Designing a minibinder against a YCII-related domain-containing protein

The target is a YCII-related domain-containing protein from Methanomicrobiales.

Target sequence: MNPVMRCMSQRLDFISLLRLKRPDFLTTMTPEEEVTMGEHIEYVRNLSALGNIAMSGAAVDGSVGIVIYRVDSADEARRLFYNDPAVIAGIGYPELHQFRIGHLTAS

Starting binder: MRVRINELTPEDFADPELAYRVQSALYRAASRRLRRAERRGDRRRERRVREVLRALSRLIIALEYGVRFAREAIRFLIRYFNSQ

Every structure and effect here comes from comparing computer predictions, and none is measured.

1. Is it true that Arg58Leu strengthens predicted binding to the target? No, predicted binding gets weaker, so the starting design remains the incumbent, the best so far. Arg58, on the binder's third helix, forms a salt bridge with the target's Glu34. Leucine has no charge to offer that carboxylate, which may explain the loss, although the mutant's pose is too uncertain to read.

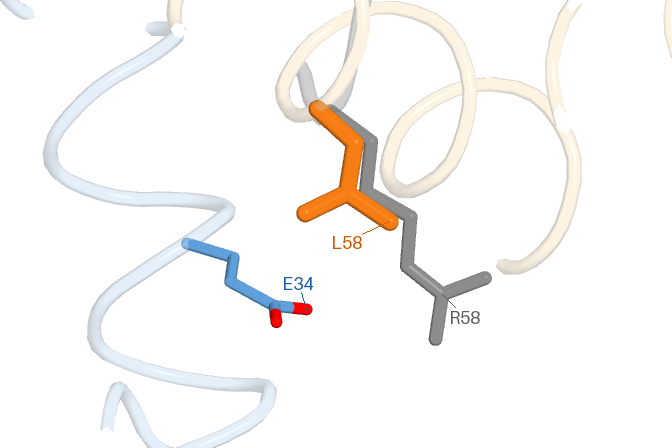
Arg58Leu beside the target's Glu34, with the old side chain in gray, the new one in orange and target residues in blue. Here and below, any dashes link polar atoms that lie close in one sampled model; the discussion ignores those that don't recur across predictions.

2. What does Arg54Leu do to the modelled interaction? It tightens it, and this mutant becomes the incumbent. Arg54, also on the third helix, lies against the target's Pro31 and Val35 and pairs with its Glu34. Leucine keeps the nonpolar contacts but gives up the salt bridge, and the binder's Ser24 loses a hydrogen bond to the target's Arg45. A compact hydrophobic side chain probably suits the proline and valine well enough to outweigh both losses.

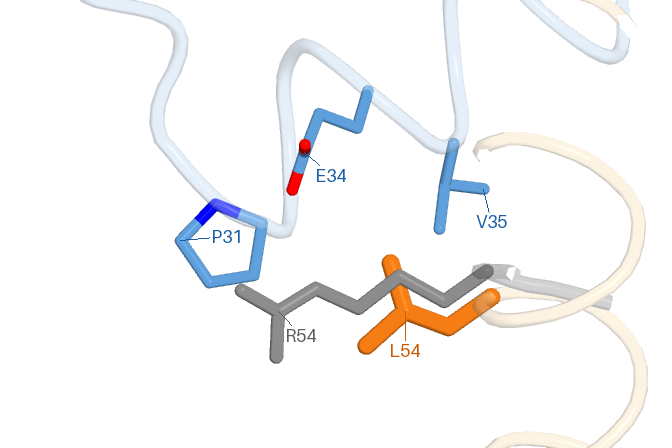
Arg54Leu with the target's Pro31, Glu34 and Val35.

3. How does predicted affinity change with Arg68Met? It falls, and the incumbent stays. Arg68 reaches from a binder loop to form a salt bridge with the target's Glu34, whereas methionine finds no lasting contact. The missing charge pair may contribute, but a single substitution cannot separate that from an effect on the loop itself.

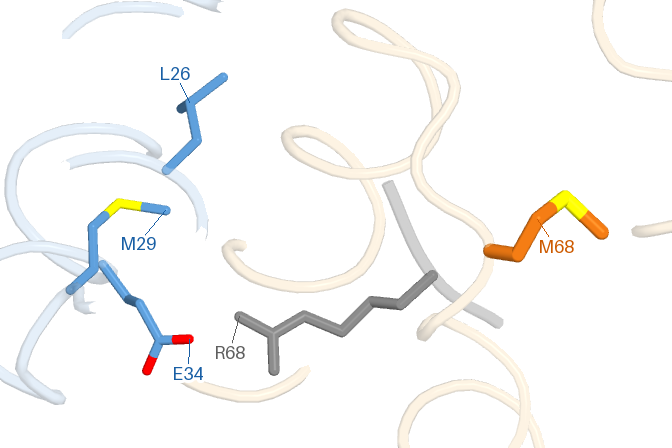
Arg68Met with the target's Leu26, Met29 and Glu34.

4. Which is predicted to bind more strongly, the Gln23Leu mutant or the incumbent? The incumbent, by a wide margin. Gln23, on the binder's second helix, hydrogen bonds to the target's Arg45, which leucine cannot do. Other contacts shift too: the binder's Ser24 and Ile60 pick up the target's Glu42 and Tyr27 picks up its Glu39, while Ser24 leaves the target's Arg45 and Tyr65 leaves its Met37. The glutamine's amide seems to help hold the binder in register.

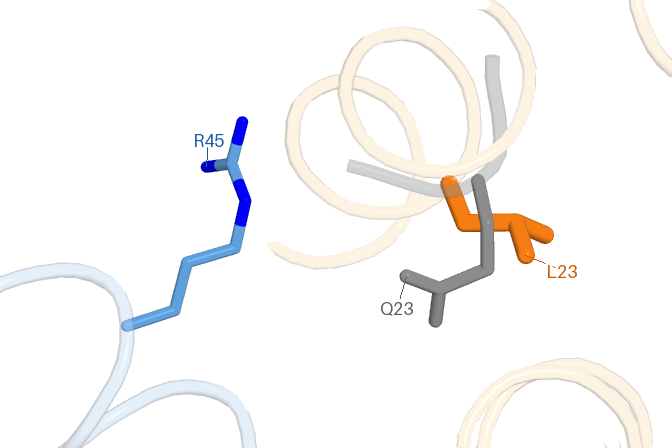
Gln23Leu beside the target's Arg45.

5. Is the Leu56Thr mutant expected to bind less well than the incumbent? Yes, far less well, and it is set aside. Neither residue at this third-helix position keeps in touch with the target, and the only contact lost is between the binder's Ser24 and the target's Arg45. That hardly explains so large a drop. Threonine is polar and a poorer helix former than leucine, so it may unsettle the binder's own fold.

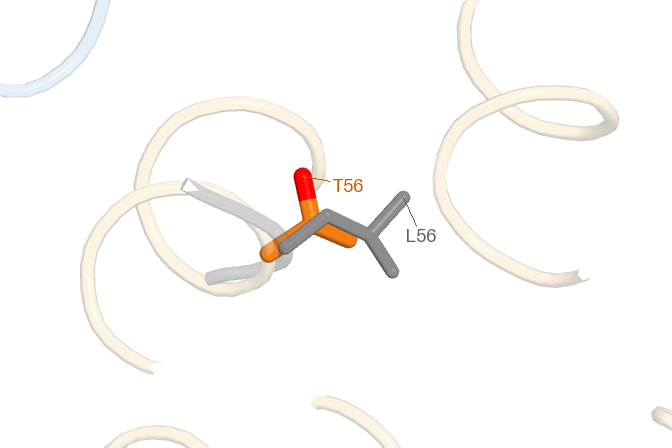
Leu56Thr, with no target residue near enough to be drawn.

6. Is it true that Leu54Lys improves predicted binding? No, the prediction is much weaker, and Leu54 stays. The leucine rests on the target's Pro31 and Val35, while the lysine mutant cannot be placed reliably. A flexible, charged side chain is plausibly a poor match for that nonpolar patch. Charge cannot be the whole story, though, since the original arginine does sit there.

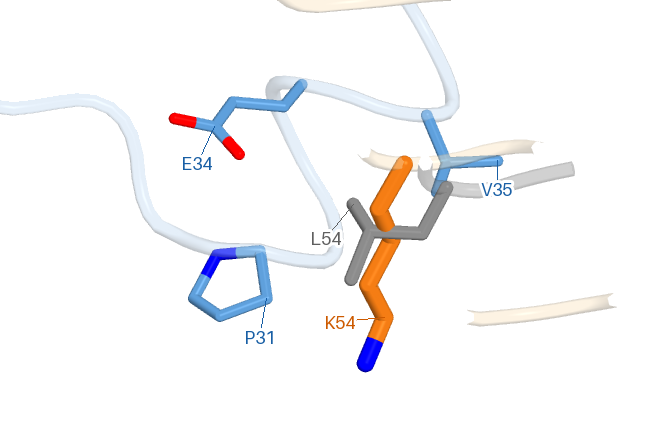
Leu54Lys with the target's Pro31, Glu34 and Val35.

7. What does Tyr27Asn do to the predicted interaction? It loosens it, leaving the incumbent in place. Tyr27, on the second helix, lies against the target's Glu42, which the shorter asparagine only grazes. The binder's Ile60 gains contact with the target's Gly38, but Gln23 and Ser24 lose their hold on its Arg45. The broad ring probably both covers target surface and steadies its neighbors.

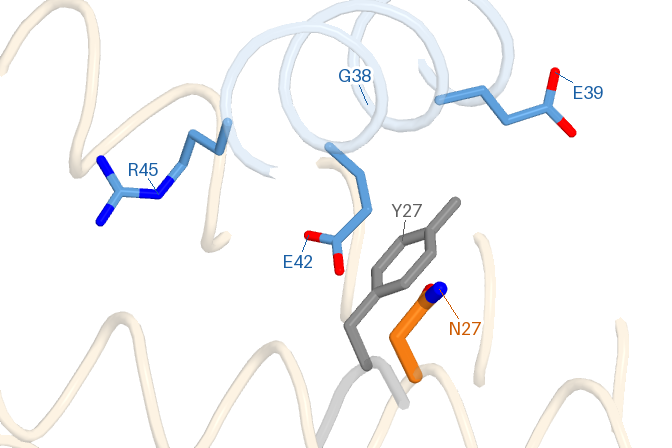
Tyr27Asn with the target's Gly38, Glu39, Glu42 and Arg45.

8. What happens to predicted affinity with Leu54Phe? It falls sharply, and the incumbent is kept. Leucine's fit against the target's Pro31 and Val35 gives way to a complex with no trustworthy arrangement. Being hydrophobic is apparently not enough here, and the rigid ring may be the wrong shape for a spot that suits leucine.

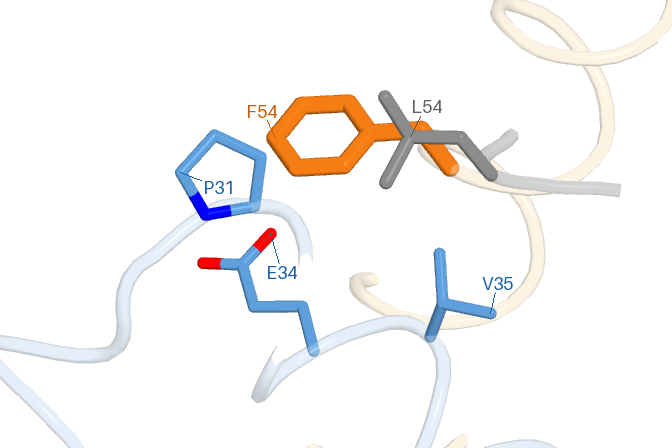
Leu54Phe with the target's Pro31, Glu34 and Val35.

9. Which ranks higher in predicted binding, the Arg28Lys mutant or the incumbent? Neither; they look equivalent, so Arg28 stays. This second-helix arginine only brushes the target's Glu42, while lysine forms a salt bridge with it. The new pair brings no clear gain, perhaps because both charges are already well served by water.

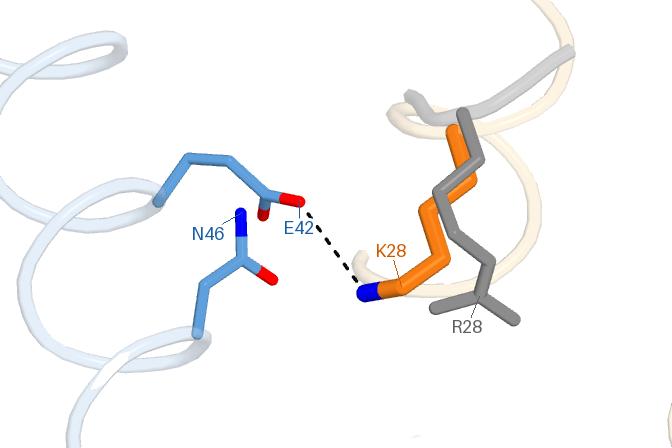
Arg28Lys with the target's Glu42 and Asn46.

10. Is the Arg68Asn mutant predicted to bind less well than the incumbent? No, about as well, though it is not adopted. Like methionine, asparagine gives up the salt bridge to the target's Glu34 and makes no persistent contact in its place. That bridge therefore looks dispensable, and its loss alone cannot account for the methionine result.

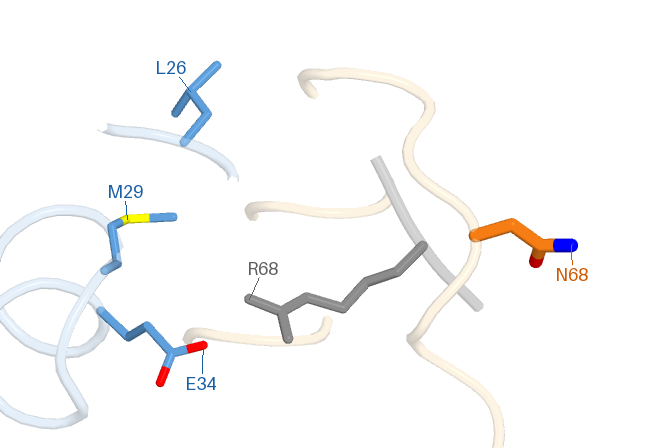
Arg68Asn with the target's Leu26, Met29 and Glu34.

11. Is it true that Arg28Ile strengthens modelled binding? No, it weakens it, and the incumbent stands. The arginine's glancing contact with the target's Glu42 disappears, and the binder's Ser24 comes away from the target's Arg45. Since arginine and lysine perform alike, this position may prefer a long, positive side chain near the glutamate to a branched, nonpolar one.

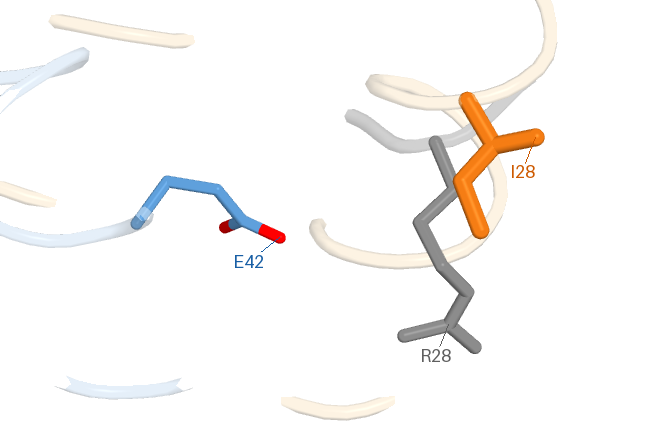
Arg28Ile beside the target's Glu42.

12. What does Tyr20Trp do to the computed interaction? It loosens it, so Tyr20 is retained. This second-helix tyrosine lies against the target's Arg45, and tryptophan reaches its Ile41 as well. The binder's Ile60 also meets the target's Gly38, but Gln23 loses its hydrogen bond to Arg45 and Ser24 no longer rests on that arginine. The larger ring may win its extra contact by disturbing more useful ones.

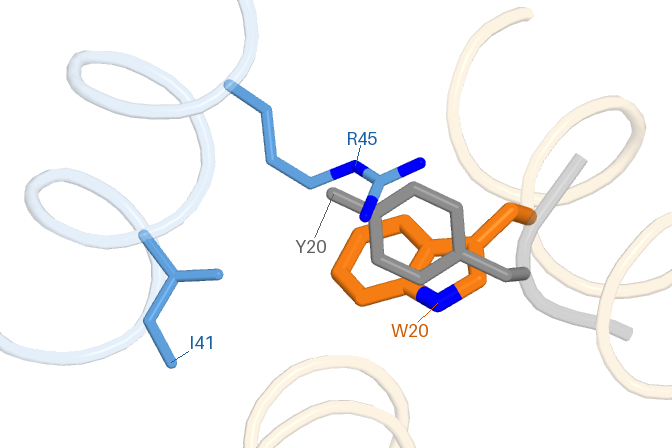
Tyr20Trp with the target's Ile41 and Arg45.

13. How does Arg68Ser change predicted affinity? It lowers it, and the incumbent is unchanged. Serine drops the salt bridge to the target's Glu34 and makes no stable contact of its own. Methionine and asparagine do the same, yet only asparagine holds level, so the contacts do not explain the differences at this loop position.

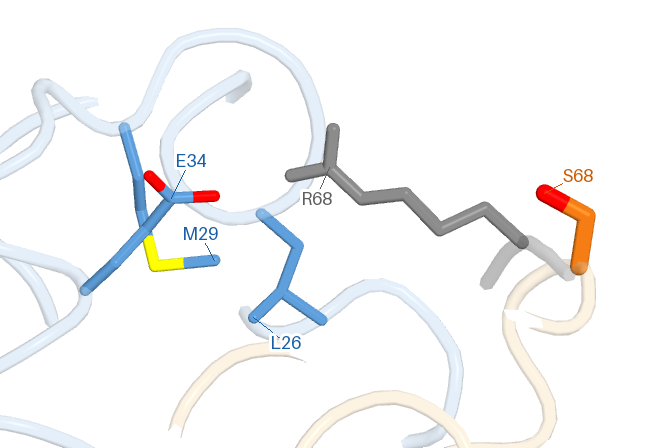
Arg68Ser with the target's Leu26, Met29 and Glu34.

14. Which is predicted to bind more strongly, the Ile60Ala mutant or the incumbent? The mutant appears stronger and takes over, carrying Leu54 with it. At this third-helix position, both isoleucine and alanine touch the target's Ile41, so no new contact accounts for the gain. Alanine favors helices, and its small methyl group may let the binder settle more comfortably against the target's helix.

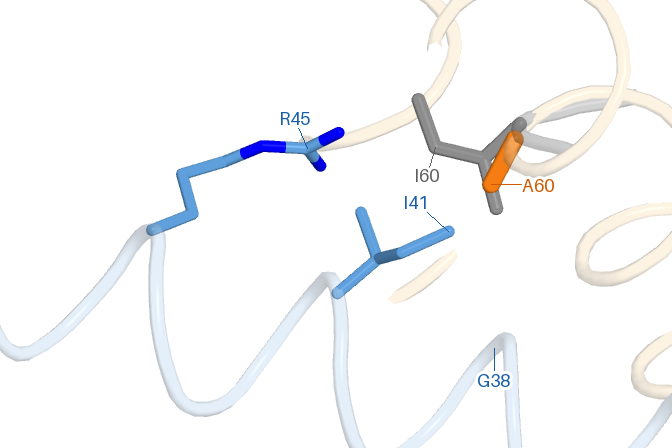
Ile60Ala with the target's Gly38, Ile41 and Arg45.

15. With Ala60 now in place, is the Arg28Lys mutant expected to bind less well than the incumbent? No, just as well, and Arg28 again stays. Where arginine skims the target's Glu42, lysine forms a salt bridge, this time adding a hydrogen bond to the target's Asn46. Extra polar contacts here seem to be worth little.

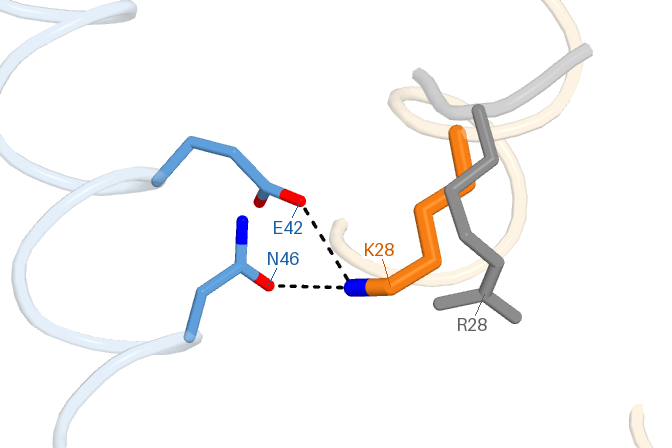
Arg28Lys in the Ala60 binder, with the target's Glu42 and Asn46.

16. Is it true that Tyr20Phe strengthens predicted binding? No, it is essentially unchanged, and the incumbent keeps its place. Phenylalanine preserves the tyrosine's contact with the target's Arg45 and adds one with its Ile41. The hydroxyl thus seems unnecessary. Unlike tryptophan, this ring leaves the neighboring contacts intact, which suggests that size matters more than reaching Ile41.

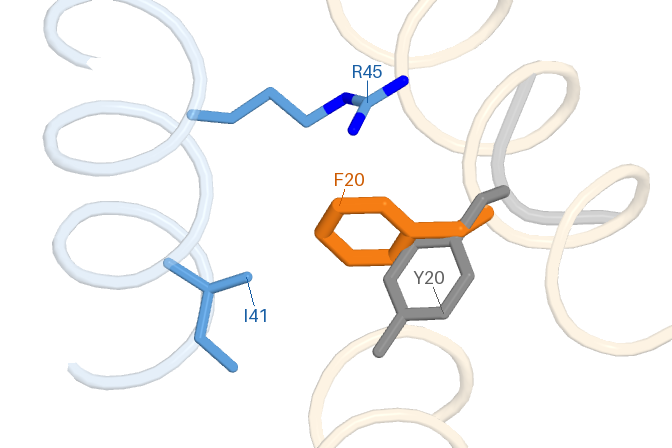
Tyr20Phe with the target's Ile41 and Arg45.

17. What does Val67Arg do to the predicted interaction? It tightens it, and the mutant becomes the incumbent. Val67, in a binder loop, touches the target's Leu26 in the starting design but no longer does so consistently. Arginine restores that contact, and the binder's Tyr65 gains one with the target's Val60. No salt bridge appears, so the benefit probably comes from the reach of arginine's long side chain.

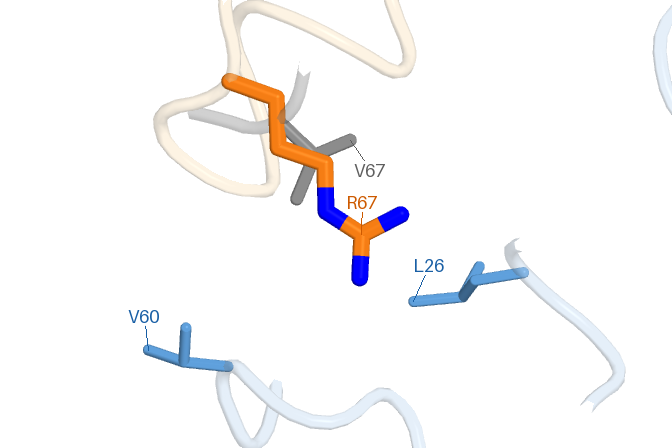
Val67Arg with the target's Leu26 and Val60.

The best design overall combines Arg54Leu, Ile60Ala and Val67Arg. Its predicted binding is far better than that of the starting design, and its interface is modelled with confidence.

Final binder: MRVRINELTPEDFADPELAYRVQSALYRAASRRLRRAERRGDRRRERRVREVLLALSRLAIALEYGRRFAREAIRFLIRYFNSQ

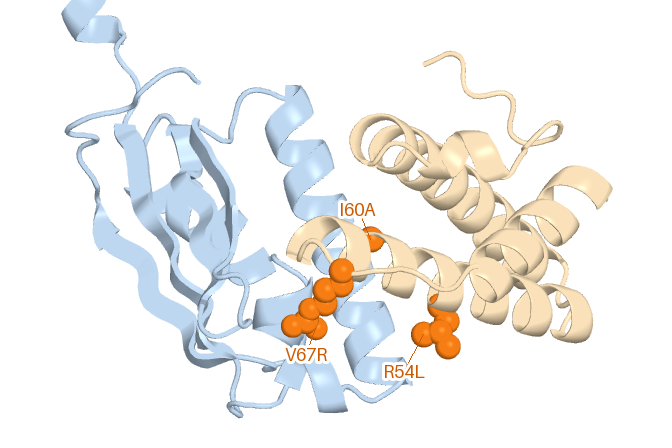
The whole final complex, with the target in pale blue, the binder in pale orange and the side chains that differ from the start as orange spheres.

What, then, does this target want from a binder? Around its Arg45, the predictions favor a tyrosine or phenylalanine ring at binder position 20 and hydrogen-bonding side chains at Gln23 and Ser24, both of which bond to that arginine in the final model. Next to them, the ring of Tyr27 covers the target's Gly38 and Glu42, and position 28 does equally well with arginine or lysine.

Along the binder's third helix, they favor leucine at 54 against the target's Pro31, arginine at 58 to pair with its Glu34, and a small alanine at 60 against its Ile41. The binder's Ile61 contacts the target's Met29, Glu34 and Met37, while Tyr65 contacts its Leu26, Met37, Ala58 and Val60. Both look central to the nonpolar packing, though neither is tested by substitution. In the loop beyond, a long arginine at 67 is favored for reaching the target's Leu26.

The predictions argue against leucine in place of the binder's polar Gln23 or Arg58, larger rings at 20, a short side chain at 27, isoleucine at 28, lysine or phenylalanine at 54, and methionine or serine at 68. They also favor keeping Leu56, despite its lack of target contact. Above all, they reward a good fit that preserves the contacts around Arg45 over simply adding salt bridges or bulk.